Side-chain edits to a minibinder against RecO

A leucine on a loop of the target is the landmark of this site, a hydrophobic side chain on a surface otherwise rich in arginine, lysine and serine. The target is the DNA repair protein RecO from Verrucomicrobiota, and the binder is a helical minibinder of 94 residues. All structures and outcomes here are computed predictions, and none has been checked by experiment.

Target sequence: METTNAILLRKRKLSDTSLIVSWCTESLGCIETVARGARRPKSVFAGKLDLFFEVEIQIKRSRKSNLHTLTEAVLRNPFAGIREDYLRTQAASYFVQWLELSTEPEHPAPELFHLLQRAFGFLDREKASARAVRHFEAELARLTGVHDAAILRSDPAAALAGLFGRMPRGRAALLKALA

Starting binder: SEDEELIEIVIYQLEFQDPGGDAVRYMNVIEAFKDDPELHKEWYEYLKKDKKERKKIVKILELIKKNEELKELAKENYGEEVYEIALKFLKELQ

Structure prediction before any mutation:
């Protein structure tokens, strides 16, 4: 049994009663869990599993796969402001896409968890903007190995794309919406 | 074509291990069959009832079986054993 703070990145149906949930964790990297019974109205997970929520989770690690079992969840911060308008939701989804592209599964990166936590804290209180997007990209680039300050100021997204080989699909649509 | 577009999407998903992608989600659940036979049973029973989801997973697994680049990505990411389990599961769904 392992416990960590985590941010819910994605959720998908597994069955009528269960979900598969993707997490960015503070201590275990990005992980996948099955949340058995999570779709039942009286689930022990009721009210705790939605996009962008910060949750303290307990998991039972699988020995033979990358799909672990969620055993406990305690909601820490719903970042409710993110859901108050579409642009904040779209920006949060974009940040998740970058984080997923910049990490290997189950590779611990507390600094990336803390970056996402700060970014969601901002989107909880503030409107999304192109400046906020560029700031996130620059901080992610710095944390993943780009140290040239001029590159970080001018085009951090290009630097990230060079490192990881792709750009998130949602970037063009997000920037257009923020213009 | 629609198949060519889906192949490119699945290549992207497998190459980058995109957890938001259906191909990665399906293969991760299939990998878990090795130590969770109740998961296998639960998902199979659900897919028997959900024709839309079953059609989607069958299509993706058929592409992984038939397309050489997808096959190699699946084997690289999950190993030969899990790839064979996926093919067996494909037969179960058909």
């Amino acid at each position: 049994m392992e416990t960590t703070n985590a941010i819910l990145l994605r959720k998908r149906k597994l069955s009528d009663t269960s979900l598969i949930v993707s997490w960015c964790t503070e201590s275990l990297g990005c992980i996948e869990t099955v949340a058995r019974g999570a779709r039942r109205p009286k689930s022990v997970f009721a009210g705790k599993l939605d996009l962008f929520f910060e949750v303290e989770i307990q998991i039972k690690r699988s020995r033979k796969s990358n799909l672990h079992t969620l055993t406990e969840a305690v909601l820490r911060n719903p970042f409710a402001g993110i859901r108050e308008d579409y642009l904040r939701t779209q920006a949060a989804s974009y940040f998740v896409q970058w984080l997923e592209l910049s990490t290997e599964p189950e590779h611990p990166a507390p600094e990336l968890f803390h970056l996402l936590q700060r970014a969601f804290g901002f989107l909880d209180r503030e409107k999304a903007s192109a400046r906020a997007v560029r700031h996130f990209e620059a901080e992610l680039a710095r944390l993943t190995g780009v140290h040239d300050a001029a590159i970080l100021r001018s085009d951090p997204a290009a630097a990230l794309a060079g490192l990881f080989g792709r750009m998130p699909r949602g970037r063009a649509a997000l920037l257009k919406a923020l213009a | 074509s629609e198949d060519e577009e889906l192949i490119e999407i699945v290549i992207y998903q497998l190459e980058f291990q995109d957890p938001g992608g259906d191909a990665v989600r399906y293969m991760n659940v299939i990998e878990a069959f090795k130590d969770d036979p109740e998961l296998h049973k639960e998902w199979y029973e659900y897919l028997k009832k959900d024709k839309k989801e079953r059609k989607k997973i069958v299509k993706i697994l058929e592409l992984i079986k038939k397309n050489e680049e997808l096959k190699e990505l699946a084997k690289e990411n999950y190993g030969e054993e899990v790839y064979e389990i996926a093919l067996k599961f494909l037969k179960e769904l058909q």

In the starting model, binder residues V29, L39, W43 and Y46 gathered around that leucine, target L14. The end of binder helix 2 lay along the target loop from S62 to L67, while helix 1 rested against target R166.

1. Y12E was predicted to bind far better than the starting design. The tyrosine in helix 1 had simply leaned on target R166, whereas the glutamate kept that contact and formed salt bridges with target R166 and R169. Placing a negative charge beside these arginines probably explains the gain. The edit was carried forward.

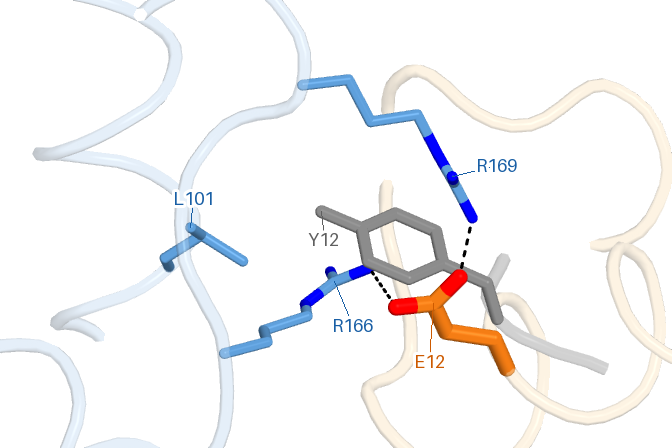
Y12E beside target L101, R166 and R169, with the old side chain in gray, the new one in orange and target residues in blue. The close-ups each come from a single predicted structure, whose polar contacts are dashed; the description keeps to bonds found in a majority of the models.

2. Carrying L39I, the binder had weaker predicted binding than the best design so far. The leucine in helix 3 had sat against target L14, but isoleucine only grazed target L14, R36 and L67. Isoleucine branches nearer the backbone and seemingly filled the space less well, and a new contact between binder V29 and target I20 did not make up for it. L39 stayed.

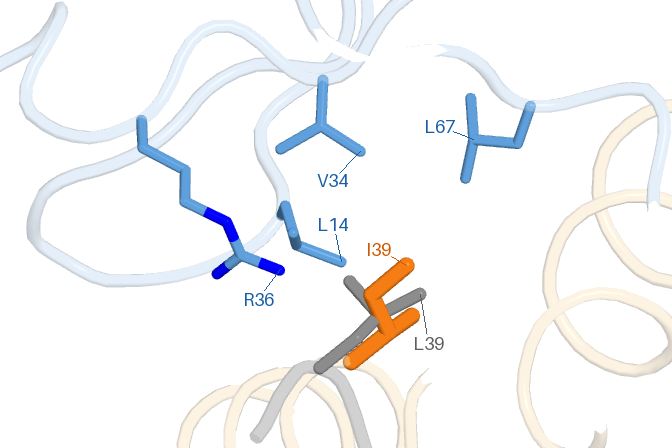
L39I with target L14, V34, R36 and L67.

3. When E31L was modeled, the complex was less stable than with the best design so far. Both side chains touched target S65 from helix 2, so the contacts do not explain the loss. Possibly an acid suits this polar, positively charged loop better than a hydrocarbon does. The edit was dropped.

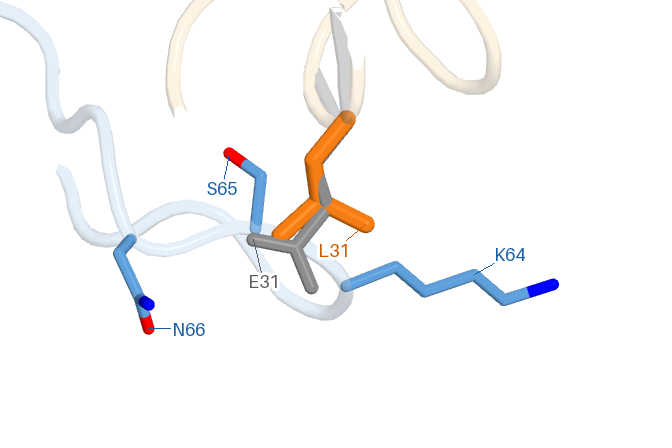
E31L near target K64, S65 and N66.

4. Q17N came out about level with the best design so far in predicted binding. This binder loop residue only brushed target P105, both as glutamine and as the shorter asparagine, so there was apparently little to gain or lose. Q17 was retained.

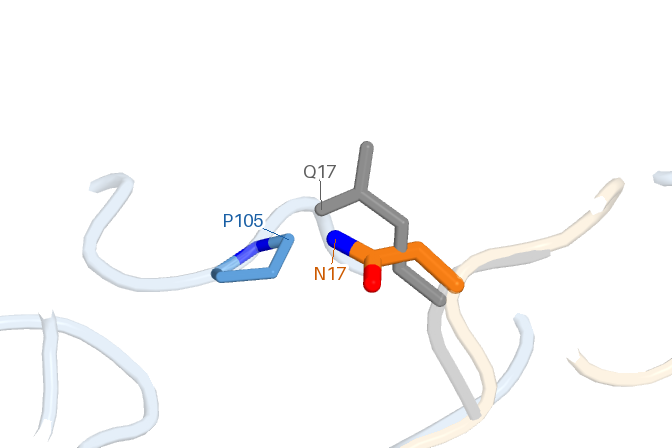
Q17N and target P105.

5. With K34Q, the binder was predicted to bind better than the best design so far. The lysine in helix 2 had lain against target K64. Glutamine held that contact and added a hydrogen bond to the K64 backbone, and removing a positive charge beside a lysine may also have helped. Elsewhere, binder Y46 gained a hydrogen bond to target K13 and lost its contact with target L14. The edit was carried forward alongside Y12E.

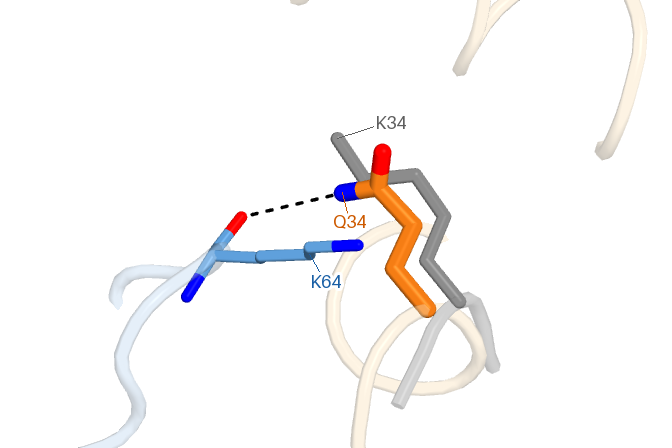
K34Q next to target K64.

6. Modeling Y46W left the complex about as stable as with the best design so far. Tryptophan in helix 3 covered target K13, S15 and D16 as tyrosine had, but lacked the hydrogen bond to K13. The larger ring brought no evident benefit, and Y46 stayed.

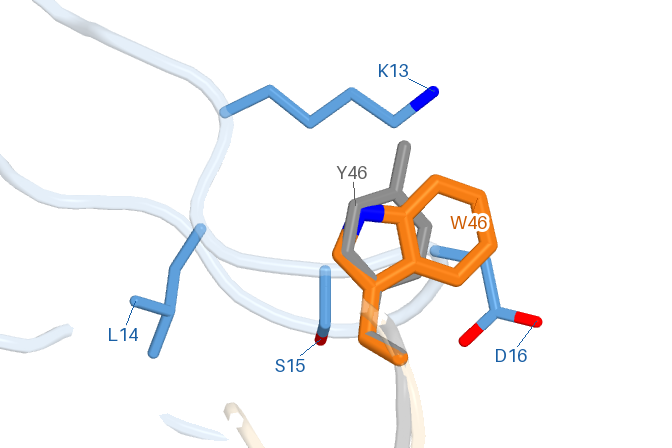
Y46W with target K13, L14, S15 and D16.

7. D35V was computed to bind far worse than the best design so far. From helix 2, the aspartate had made hydrogen bonds to target S62 and to the backbone of target R63 and K64. Valine, whose side chain cannot form such bonds, merely rested against K64. Contacts also shifted at binder R25, E31 and Y46, but the likeliest cause was losing the carboxylate that held the target loop. The edit was discarded.

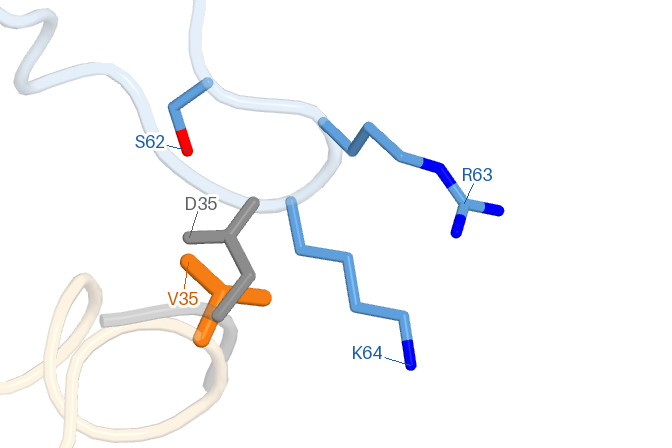
D35V beside target S62, R63 and K64.

8. Carrying D18E, the binder was essentially unchanged in predicted binding from the best design so far. In that design, this loop aspartate already formed a salt bridge with target R166. The longer glutamate reached target R169 as well, which perhaps added little because binder E12 already paired with both arginines. D18 was kept.

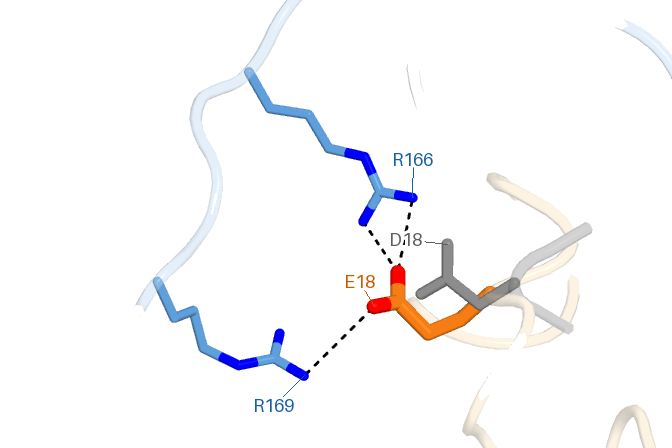
D18E with target R166 and R169.

9. When W43F was modeled, the complex was about as stable as with the best design so far. Either ring in helix 3 lay against target L14, suggesting that the smaller aromatic was enough. New contacts from binder R25 to target K13 and I20, and from binder Y46 to target L14, brought no net advantage. W43 remained.

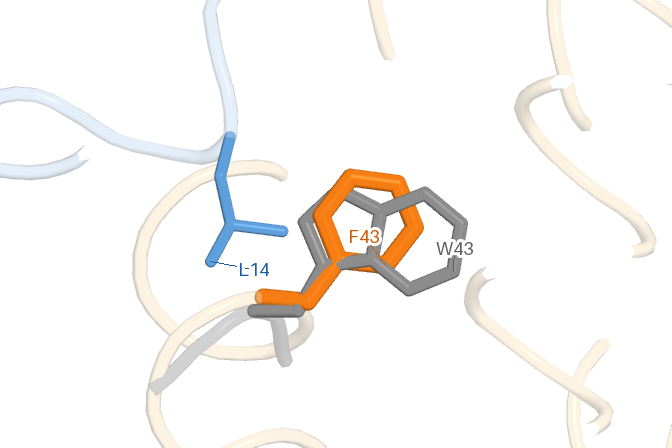
W43F against target L14.

10. R25F ranked above the best design so far in predicted binding. The arginine in helix 2 had lain against target R12, putting like charges together. Phenylalanine kept the contact without the charge and also reached the hydrophobic target I20, while binder E53 gained a salt bridge with R12. Reduced repulsion, nonpolar packing and the new ion pair may all have contributed. The edit joined Y12E+K34Q.

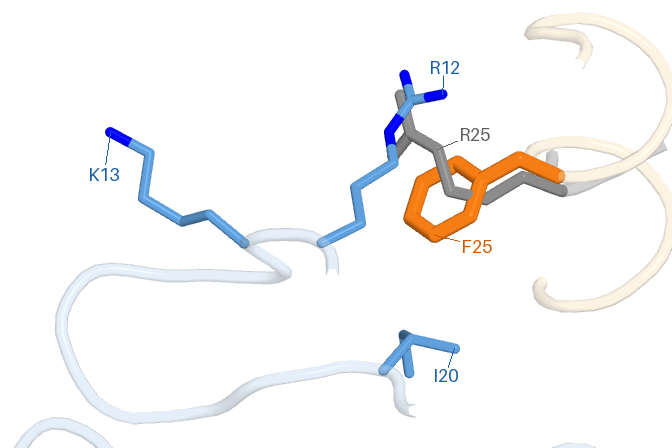
R25F with target R12, K13 and I20.

11. With G21S, the binder was expected to bind about as well as the best design so far. Glycine and serine at this loop position both made only glancing contact with target R12, and the added hydroxyl found no partner on the target. G21 stayed.

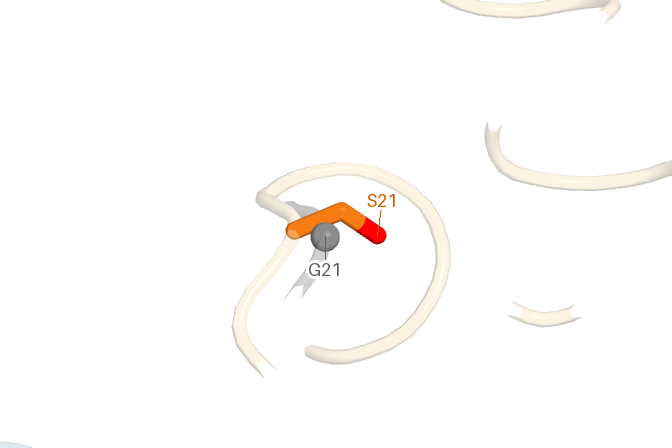
G21S, with no target residue near enough to be drawn.

12. Modeling Y46Q made little difference to the stability of the complex relative to the best design so far. Glutamine gave up the tyrosine's contacts with target K13, still touched target S15, and hydrogen bonded to the side chain and backbone of target D16. One set of contacts may have offset the other. The edit was not kept.

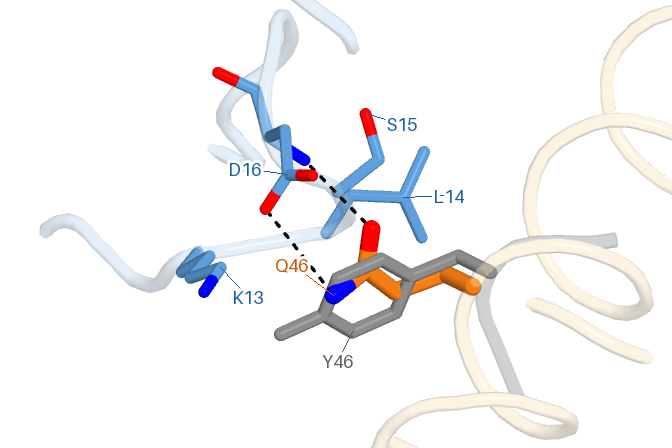
Y46Q near target K13, L14, S15 and D16.

13. Y46F was roughly equivalent to the best design so far in predicted binding. Without the hydroxyl, the hydrogen bond to target K13 disappeared, while the ring lay along target K13, L14, S15 and D16. Together with the tryptophan and glutamine variants, this suggested that the bond was dispensable. Y46 was again retained.

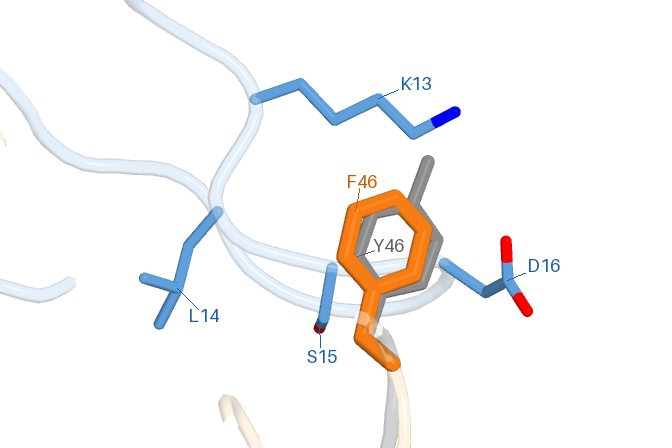
Y46F alongside target K13, L14, S15 and D16.

14. Carrying A32S, the binder showed about the same computed binding as the best design so far. Both small side chains in helix 2 touched target L67, and serine made no new hydrogen bond to the target. A32 stayed.

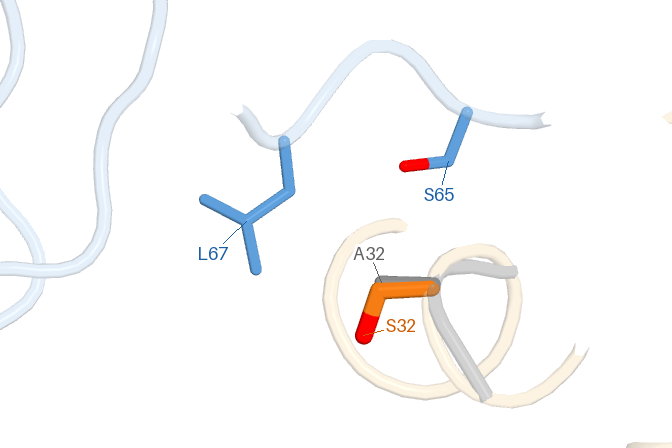
A32S with target S65 and L67.

15. When K49R was modeled, the complex was about as stable as with the best design so far. Arginine in helix 3 preserved the lysine's salt bridge with target D16, so either positive side chain seemed to serve. Elsewhere, binder Y46 touched target L14, and binder K56 came near the like charge of target R12. K49 was kept.

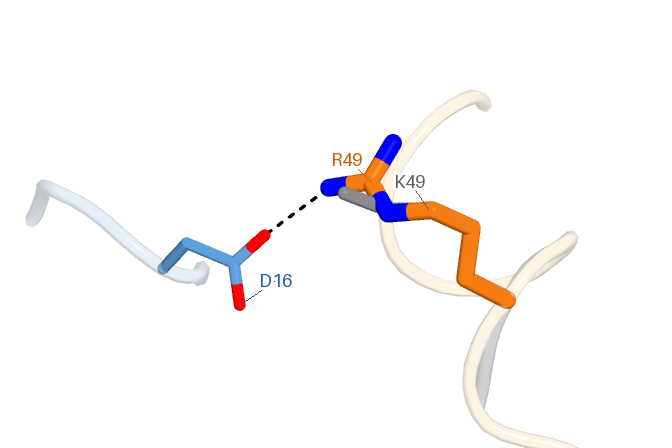
K49R beside target D16.

The best design overall carried Y12E+R25F+K34Q and was predicted to bind far better than the start, with an interface modeled at high confidence.

Final binder: SEDEELIEIVIEQLEFQDPGGDAVFYMNVIEAFQDDPELHKEWYEYLKKDKKERKKIVKILELIKKNEELKELAKENYGEEVYEIALKFLKELQ

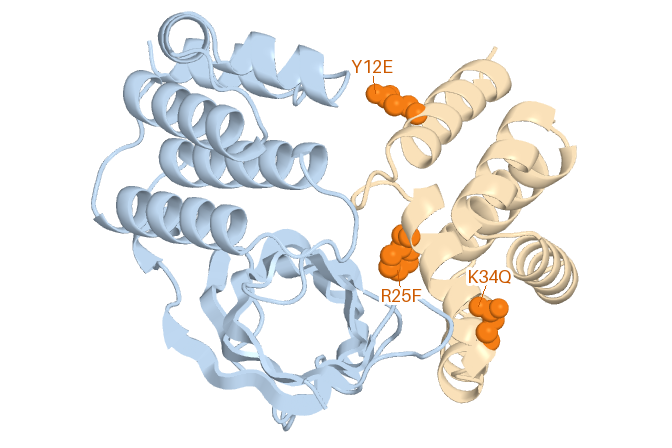
The whole final complex, with the target in pale blue, the binder in pale orange and the side chains that differ from the start as orange spheres.

The predictions favor a binder that complements this target's positive charge. That means an acid at binder position 12 facing target R166 and R169, an uncharged aromatic at 25 against target R12 and I20, and a neutral hydrogen-bonding residue at 34 beside target K64. They also favor keeping aspartate at 35 to hold the target loop from S62 to K64, glutamate at 31 beside target S65, and leucine at 39 against target L14. In the final model, binder D36 and E42 paired with target R36, and binder D22 and E53 with target R12, although no edit tested those residues.

The substitutions tried at binder positions 17, 18, 21, 32, 43, 46 and 49 made little predicted difference, even when they added contacts. The models argue against positive side chains facing target R12 or K64, against hydrophobic replacements for the acids at 31 and especially 35, and against assuming that isoleucine can stand in for leucine at 39.